The target is an Lrp/AsnC family transcriptional regulator from Niveispirillum, or possibly one domain of it.

Target sequence: MISLDNFDVKLLSAIQEKGDITLSELAEKVCLSSSQCSRRLQRLREEGYVSRITALLSPQKLGFSLKSYVVVTLRSHATEHTSEFSGFVQSSPQILECCMLTGDADYMLKVVAADLKAFDHFVQGLLRLPCIATVRSSLVLRDLKETTDLPLPL

Starting binder, an 87-residue minibinder: NEFLEALKEFLKRQNMSVKEFIEFLREKAEEAKKPNPYLVVLDGEETKAPKIIFYGSGKPIPSEDYEDLLEQFEEFIKVLEELAKEE

Structure prediction before any mutation:
């Protein structure tokens, strides 16, 4: 059930751009009282429009100098293989995202590592899994655009 | 060339010289001859900059496919060797 009005959308737009925005800043930006902003944000969170609030960290400043997209094909889709792969993914903090894809490949991983040597070590661990048929990694040389902002209708 | 510029930026973030990168790539090329190969695949059309893809198949690479990859690999190494001399 869609229950968002224009004020709700403006509030969501503002908080996704600046997660530490104050109620007073929000009120001014959206033209509502601070109490109305607070009540609406609480409802939006309770209804699941805001999944969570976190900080975005600088990978480079924190020593994660390498990012890679890794495409994986499993030997089969039998439960034994998919469970093994899923377990590896869940236990690997280097894997920031894992999604199943349509097409020829089975999964795509977003992986971070300290450097090329650490990444190579990670891939060797992945290749040791019996469930793995192929692994193809592409190193990110340069980021041209990276955003978490959704294109909300305003 | 924009690919080579981006590659230099990447290597700088790795604290890795171009010569060290060449050594790494040669190690990976030798691994392609073994069971459970993990190799660097270079892919590019005649008019495009080469790409670097790390590939593992879990199976030995057929010798015909491997020789084609080695040819592309050696051409890319020549480009890197010239890049290393840029100083």
């Amino acid at each position: 059930m869609i229950s968002l009005d224009n004020f709700d959308v403006k509030l969501l737009s503002a908080i996704q751009e600046k997660g530490d925005i104050t109620l007073s800043e929000l009120a001014e930006k959206v033209c509502l009282s601070s109490s109305q902003c607070s009540r609406r944000l609480q409802r939006l969170r309770e209804e699941g429009y805001v999944s969570r609030i976190t900080a975005l960290l600088s990978p480079q400043k924190l020593g994660f100098s390498l990012k890679s997209y890794v495409v994986v094909t499993l030997r089969s889709h039998a439960t034994e293989h998919t469970s093994e792969f899923s377990g590896f993914v869940q236990s690997s903090p280097q894997i920031l995202e894992c999604c199943m894809l349509t097409g020829d490949a089975d999964y795509m991983l977003k992986v971070v590592a300290a450097d090329l040597k650490a990444f190579d070590h990670f891939v060797q661990g992945l290749l040791r899994l019996p469930c793995i048929a192929t692994v193809r990694s592409s190193l990110v040389l340069r980021d041209l655009k990276e955003t978490t902002d959704l294109p909300l209708p305003l | 060339n924009e690919f080579l510029e981006a590659l230099k930026e990447f290597l700088k973030r790795q604290n890795m010289s171009v010569k060290e990168f060449i050594e790494f790539l040669r190690e990976k090329a030798e691994e392609a001859k073994k069971p459970n190969p993990y190799l660097v695949v270079l892919d590019g059309e005649e008019t495009k900059a080469p790409k670097i893809i790390f590939y593992g198949s879990g199976k030995p690479i057929p010798s015909e496919d491997y020789e084609d990859l080695l040819e592309q690999f050696e051409e890319f190494i020549k480009v890197l060797e010239e890049l290393a001399k840029e100083e």

The site spans a target helix running through Leu116 to Arg128, strand residues Ser65, Leu66 and Ala133 to Leu139, and a loop carrying Leu141 and Arg142. Below, residues belong to the binder unless marked as the target's. All structures and changes in binding come from computation, not experiment.

## Mutant 1: E5D/P37G/L39I

Glu5, in the first helix, grazes target Arg142, while loop residue Pro37 and strand residue Leu39 make no steady contact. The mutant is predicted to be advantageous and becomes the best design so far. Asp5 still grazes that arginine, Gly37 brushes target Leu127, and Asn36 now rests against target Arg128. Leu7 and Lys28 also gain packing. Glycine may let the loop settle closer, though its effect is not isolated.

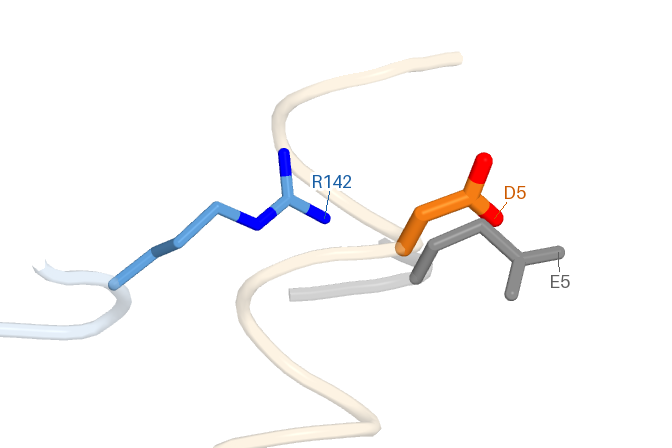
E5D beside target Arg142, with the old side chain gray, the new one orange and the target blue. Dashes in these pictures mark polar contacts in a single prediction; the text counts only contacts that most of the models share.

## Mutant 2: D5E/F54M/Y55R

Asp5 grazes target Arg142. In the second strand, Phe54 pairs its backbone with target Ser137 and lies against target Leu139, while Tyr55 skims target Thr134 to Arg136. These replacements are predicted to be tolerated, and are not kept. Met54 preserves the pairing and hydrophobic packing, also meeting target Phe119, so an aromatic ring seems dispensable here. Arg55 brings like charge near target Arg136 without an evident net cost.

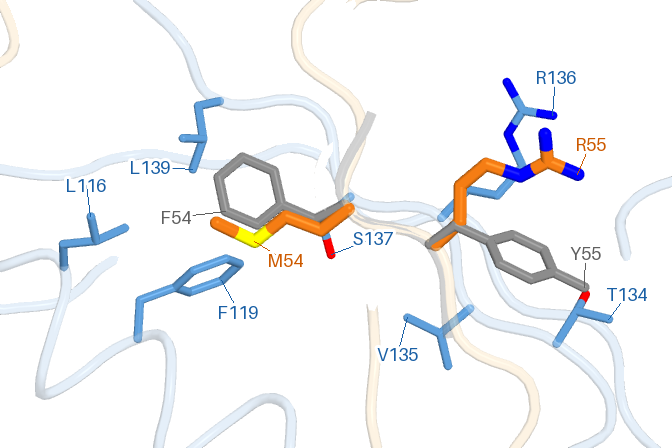
F54M/Y55R with target Phe119, Arg136, Ser137 and Leu139.

## Mutant 3: K28I/G58L/K59I

Lys28, in the second helix, forms a salt bridge with target Asp120. In a loop, Gly58 brushes target Leu127 and Ala133, and Lys59 sits near the like-charged target Arg75. The combination is predicted to be damaging. Leu58 gains a backbone hydrogen bond to target Ala133 and Ile59 leans on it, but Ile28 loses the salt bridge, which may outweigh both gains.

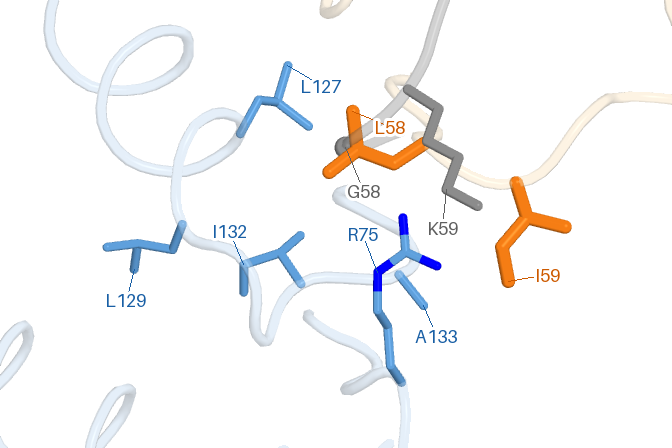
G58L/K59I with target Arg75, Leu127 and Ala133.

## Mutant 4: Q14Y/I53T/G58Y

Gln14, in the first helix, hydrogen-bonds to target Ser65 and the backbone of target Leu116. Ile53 lies against target Arg136, and Gly58 skims target Leu127 and Ala133. Severe damage is predicted. The complex cannot be modelled reliably, so the new contacts are unknown. A bulky tyrosine plausibly cannot reproduce the glutamine's hydrogen bonds, but any of the replacements could contribute.

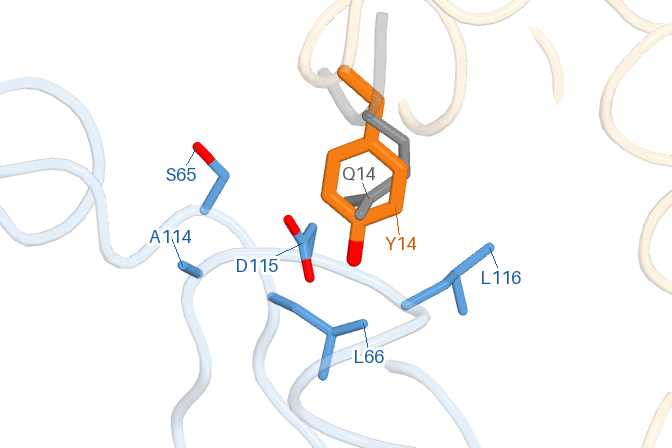
Q14Y with target Ser65, Leu66 and Leu116.

## Mutant 5: P60G/D65E

Neither Pro60, in a loop, nor Asp65, in the third helix, steadily touches the target. This pair is predicted to be advantageous and is carried forward. The new residues also stay clear, yet Asn36 now meets target Gln124 and Phe54 nestles against target Leu116 and Phe119, while Leu7 loses its packing. The benefit seems indirect, perhaps from a freer loop or glutamate's greater helix propensity.

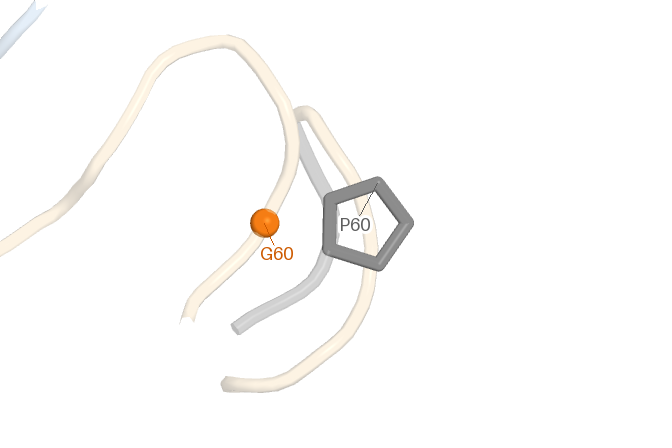
P60G, with no target residue close enough to draw.

## Mutant 6: K48A/P50Q/F73Y

Loop residues Lys48 and Pro50 and third-helix Phe73 all lack steady target contacts. Replacing them is predicted to be damaging. Their successors make none either, and Asn36 slips from target Gln124. The contacts explain little, though the binder's own fold may be disturbed.

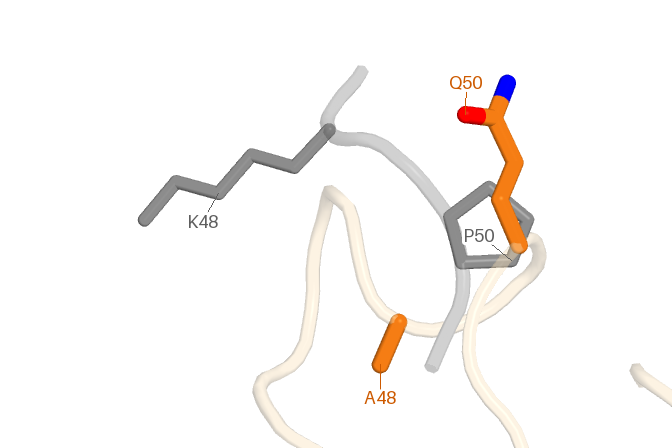
K48A/P50Q, with the old binder laid onto the new pose and no target residue near enough to draw.

## Mutant 7: Q14N/G56E

Gln14 hydrogen-bonds to target Ser65 and Leu116, and Gly56 pairs its backbone with target Val135. The prediction is severely damaging. Asn14, a carbon shorter, only grazes its former partners. Glu56 loses the strand pairing and presses a charged side chain against hydrophobic target Leu127. Both losses probably matter, and new hydrogen bonds from Arg13 evidently do not compensate.

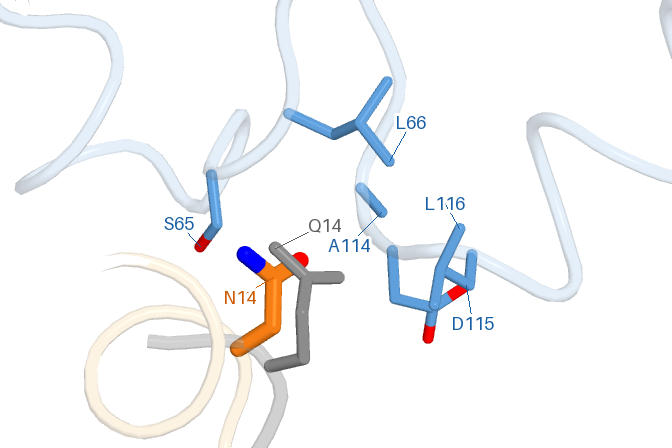
Q14N with target Ser65, Leu66 and Leu116.

## Mutant 8: L7F/R13L/G37I

In the first helix, Leu7 brushes target Leu141 and Arg13 hydrogen-bonds to its backbone. Gly37 skims target Leu127. This mutant is predicted to be highly damaging, and yields no trustworthy arrangement of the complex. Leucine's side chain cannot supply the arginine's hydrogen bond, and branched isoleucine may strain the loop, but these remain conjectures.

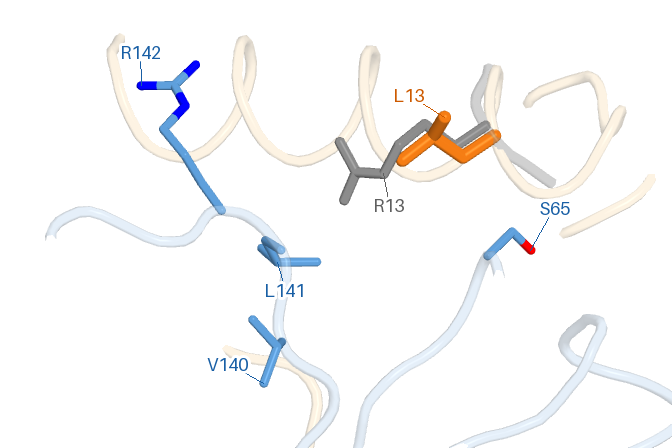
R13L with target Ser65, Val140, Leu141 and Arg142.

## Mutant 9: E9R/K28R/G56A

Glu9 and Lys28 form salt bridges with target Arg142 and Asp120 respectively, and Gly56 pairs with target Val135. Together the replacements are predicted to be damaging. Arg28 keeps its bridge, but Arg9 turns attraction into likely repulsion. Ala56 retains the pairing and touches target Leu127, which Tyr38 loses, suggesting that even a methyl group crowds this spot. Asp43 also loses a salt bridge to target Arg136.

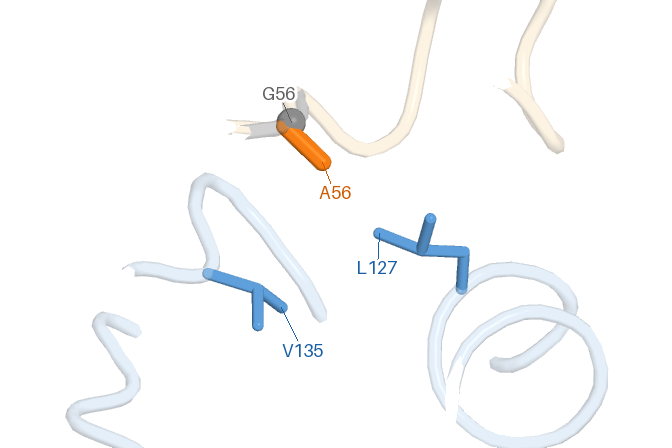
G56A with target Leu127 and Val135.

## Mutant 10: V40P/K48A/S63P

Val40 in the first strand, Lys48 in a loop and Ser63 in the third helix have no steady target partners. The predicted effect is damaging. The new residues remain out of contact, but Phe54 withdraws from target Leu116 and Phe119. Proline lacks a backbone NH and may distort the strand or helix supporting the interface.

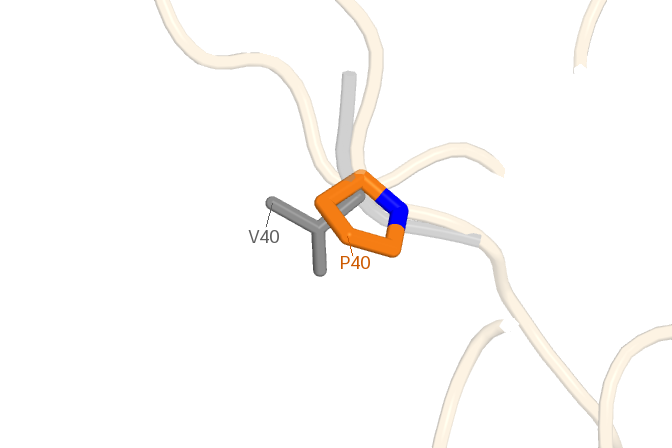
V40P, with no target residue within drawing range.

## Mutant 11: R13F/F54H

Arg13 hydrogen-bonds to the backbone of target Leu141. Phe54 sits among target Leu116, Phe119 and Leu139 and pairs with target Ser137. The pair is predicted to be very damaging. Phe13 loses the arginine's bond and turns to target Gln60 and Ser65. His54 leaves both leucines, and its backbone pairing shifts to target Arg136. A polar ring probably suits this hydrophobic patch less than phenylalanine or methionine.

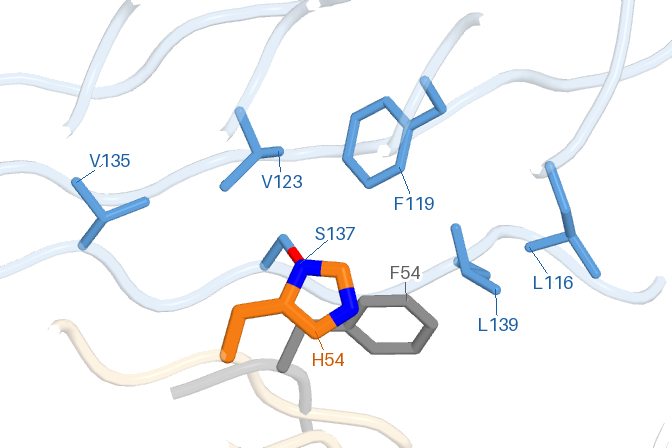
F54H with target Leu116, Phe119, Ser137 and Leu139.

## Mutant 12: D5E/T47D/A84E

Asp5 grazes target Arg142, while loop residue Thr47 and third-helix Ala84 make no steady contact. This set is predicted to be advantageous and becomes the best design so far. The restored Glu5 grazes the same arginine, and the other new residues stay clear. The contacts do not explain the gain, though added negative charge might complement the site's arginines.

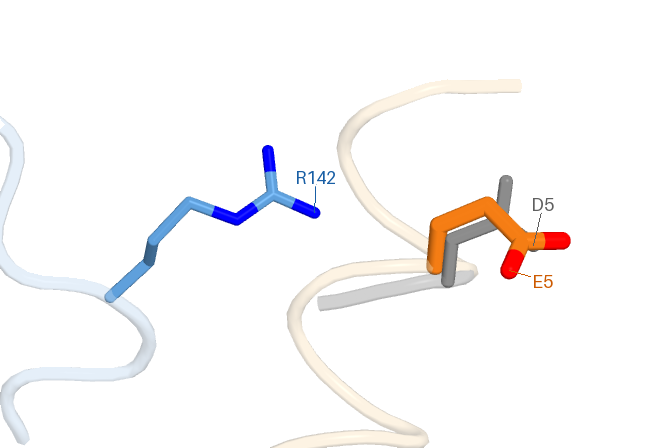
D5E beside target Arg142.

## Mutant 13: V40P/F73Y/E75K

Strand residue Val40 and third-helix residues Phe73 and Glu75 have no steady hold on the target. Their replacement is predicted to be severely damaging. None gains a contact, while Asn36 loses its hydrogen bond to target Gln124 and Phe54 leaves target Leu116. V40P and F73Y have each appeared in an earlier setback, so a disturbed fold is plausible.

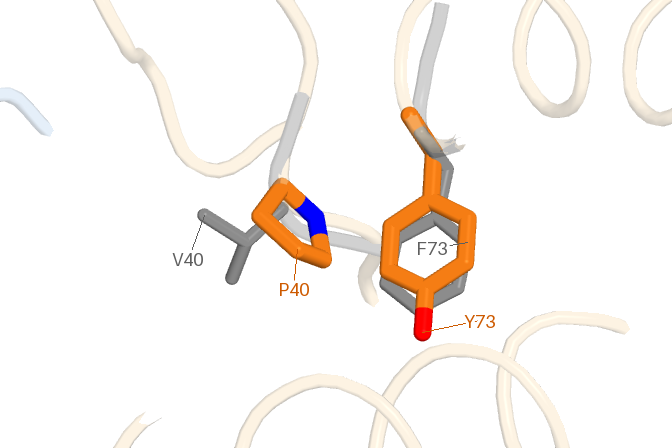
V40P/F73Y, with no target residue close enough to show.

## Mutant 14: F3A/G37I/Y55F

Phe3 rests on target Leu141, Gly37 brushes target Leu127, and Tyr55 lies against target Arg136. Heavy damage is predicted. Phe55 keeps its contact, but Ala3 hardly reaches the leucine and Ile37 makes no steady contact. Glu65 gains a salt bridge to target Arg136, while Gly58 loses a backbone bond to target Ala133. Lost hydrophobic cover and a reshaped loop are the likelier causes.

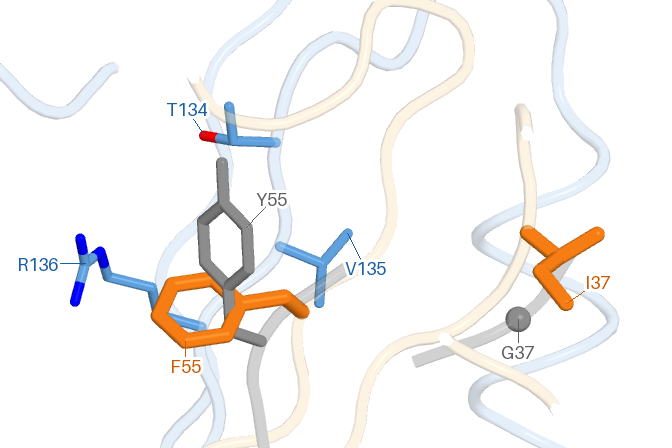
Y55F/G37I with target Thr134, Val135 and Arg136.

## Mutant 15: E5Q/M16I/G56S

Glu5 grazes target Arg142, loop residue Met16 leans on target Leu116, and Gly56 pairs with target Val135. The mutant is predicted to be strongly damaging. Gln5 still grazes the arginine, but Ile16 only skims the leucine. Ser56 keeps the pairing and meets target Leu127, which Tyr38 again loses. Crowding at position 56 and isoleucine's shorter reach may both contribute.

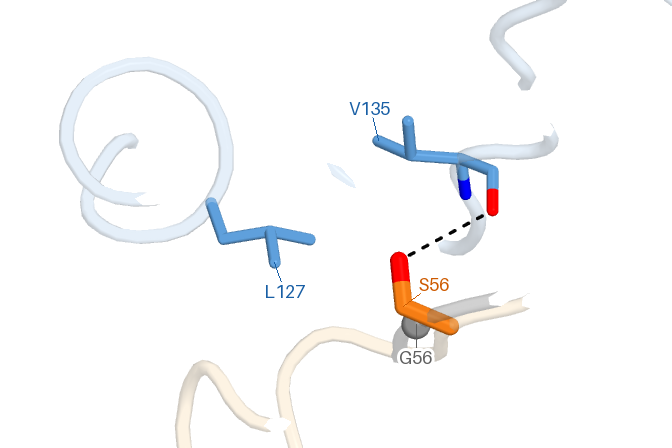
G56S with target Leu127 and Val135.

## The resulting design

Mutant 12 is the best overall, differing from the start by P37G/L39I/T47D/P60G/D65E/A84E. Its predicted binding is far better, and its interface is modelled with confidence.

Final sequence: NEFLEALKEFLKRQNMSVKEFIEFLREKAEEAKKPNGYIVVLDGEEDKAPKIIFYGSGKGIPSEEYEDLLEQFEEFIKVLEELEKEE

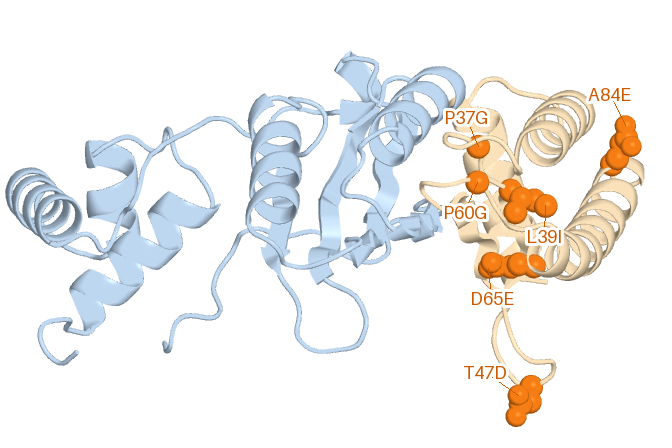
The final complex, with the target pale blue, the binder pale orange and the side chains that differ from the start as orange spheres.

## What the target wants

The predictions favor a strand that pairs with the target's, through Phe54 to target Ser137 and Gly56 to target Val135, extended by hydrogen bonds from Ser57 and Gly58 to target Ala133. Position 54 suits a large hydrophobic side chain, and position 56 glycine. Further nonpolar cover comes from Phe3 and Phe10 on target Leu141, Met16, Phe21 and Phe24 on target Leu116, and Tyr38 on target Val123 and Leu127.

Around this core, the predictions favor long hydrogen-bonding side chains at Arg13 and Gln14, and Asn36 against target Gln124, with glycine next door at position 37. Charges are complementary: Glu2 and Glu9 face target Arg142, Asp43 faces target Arg136, and Lys28 faces target Asp120.

They disfavor any side chain tried at position 56, histidine at 54, isoleucine at 37, proline at 40, shrinking Phe3, replacing Arg13 or Gln14, and breaking the salt bridges at 9 and 28. Every mutant combines replacements, so these individual preferences remain inferences.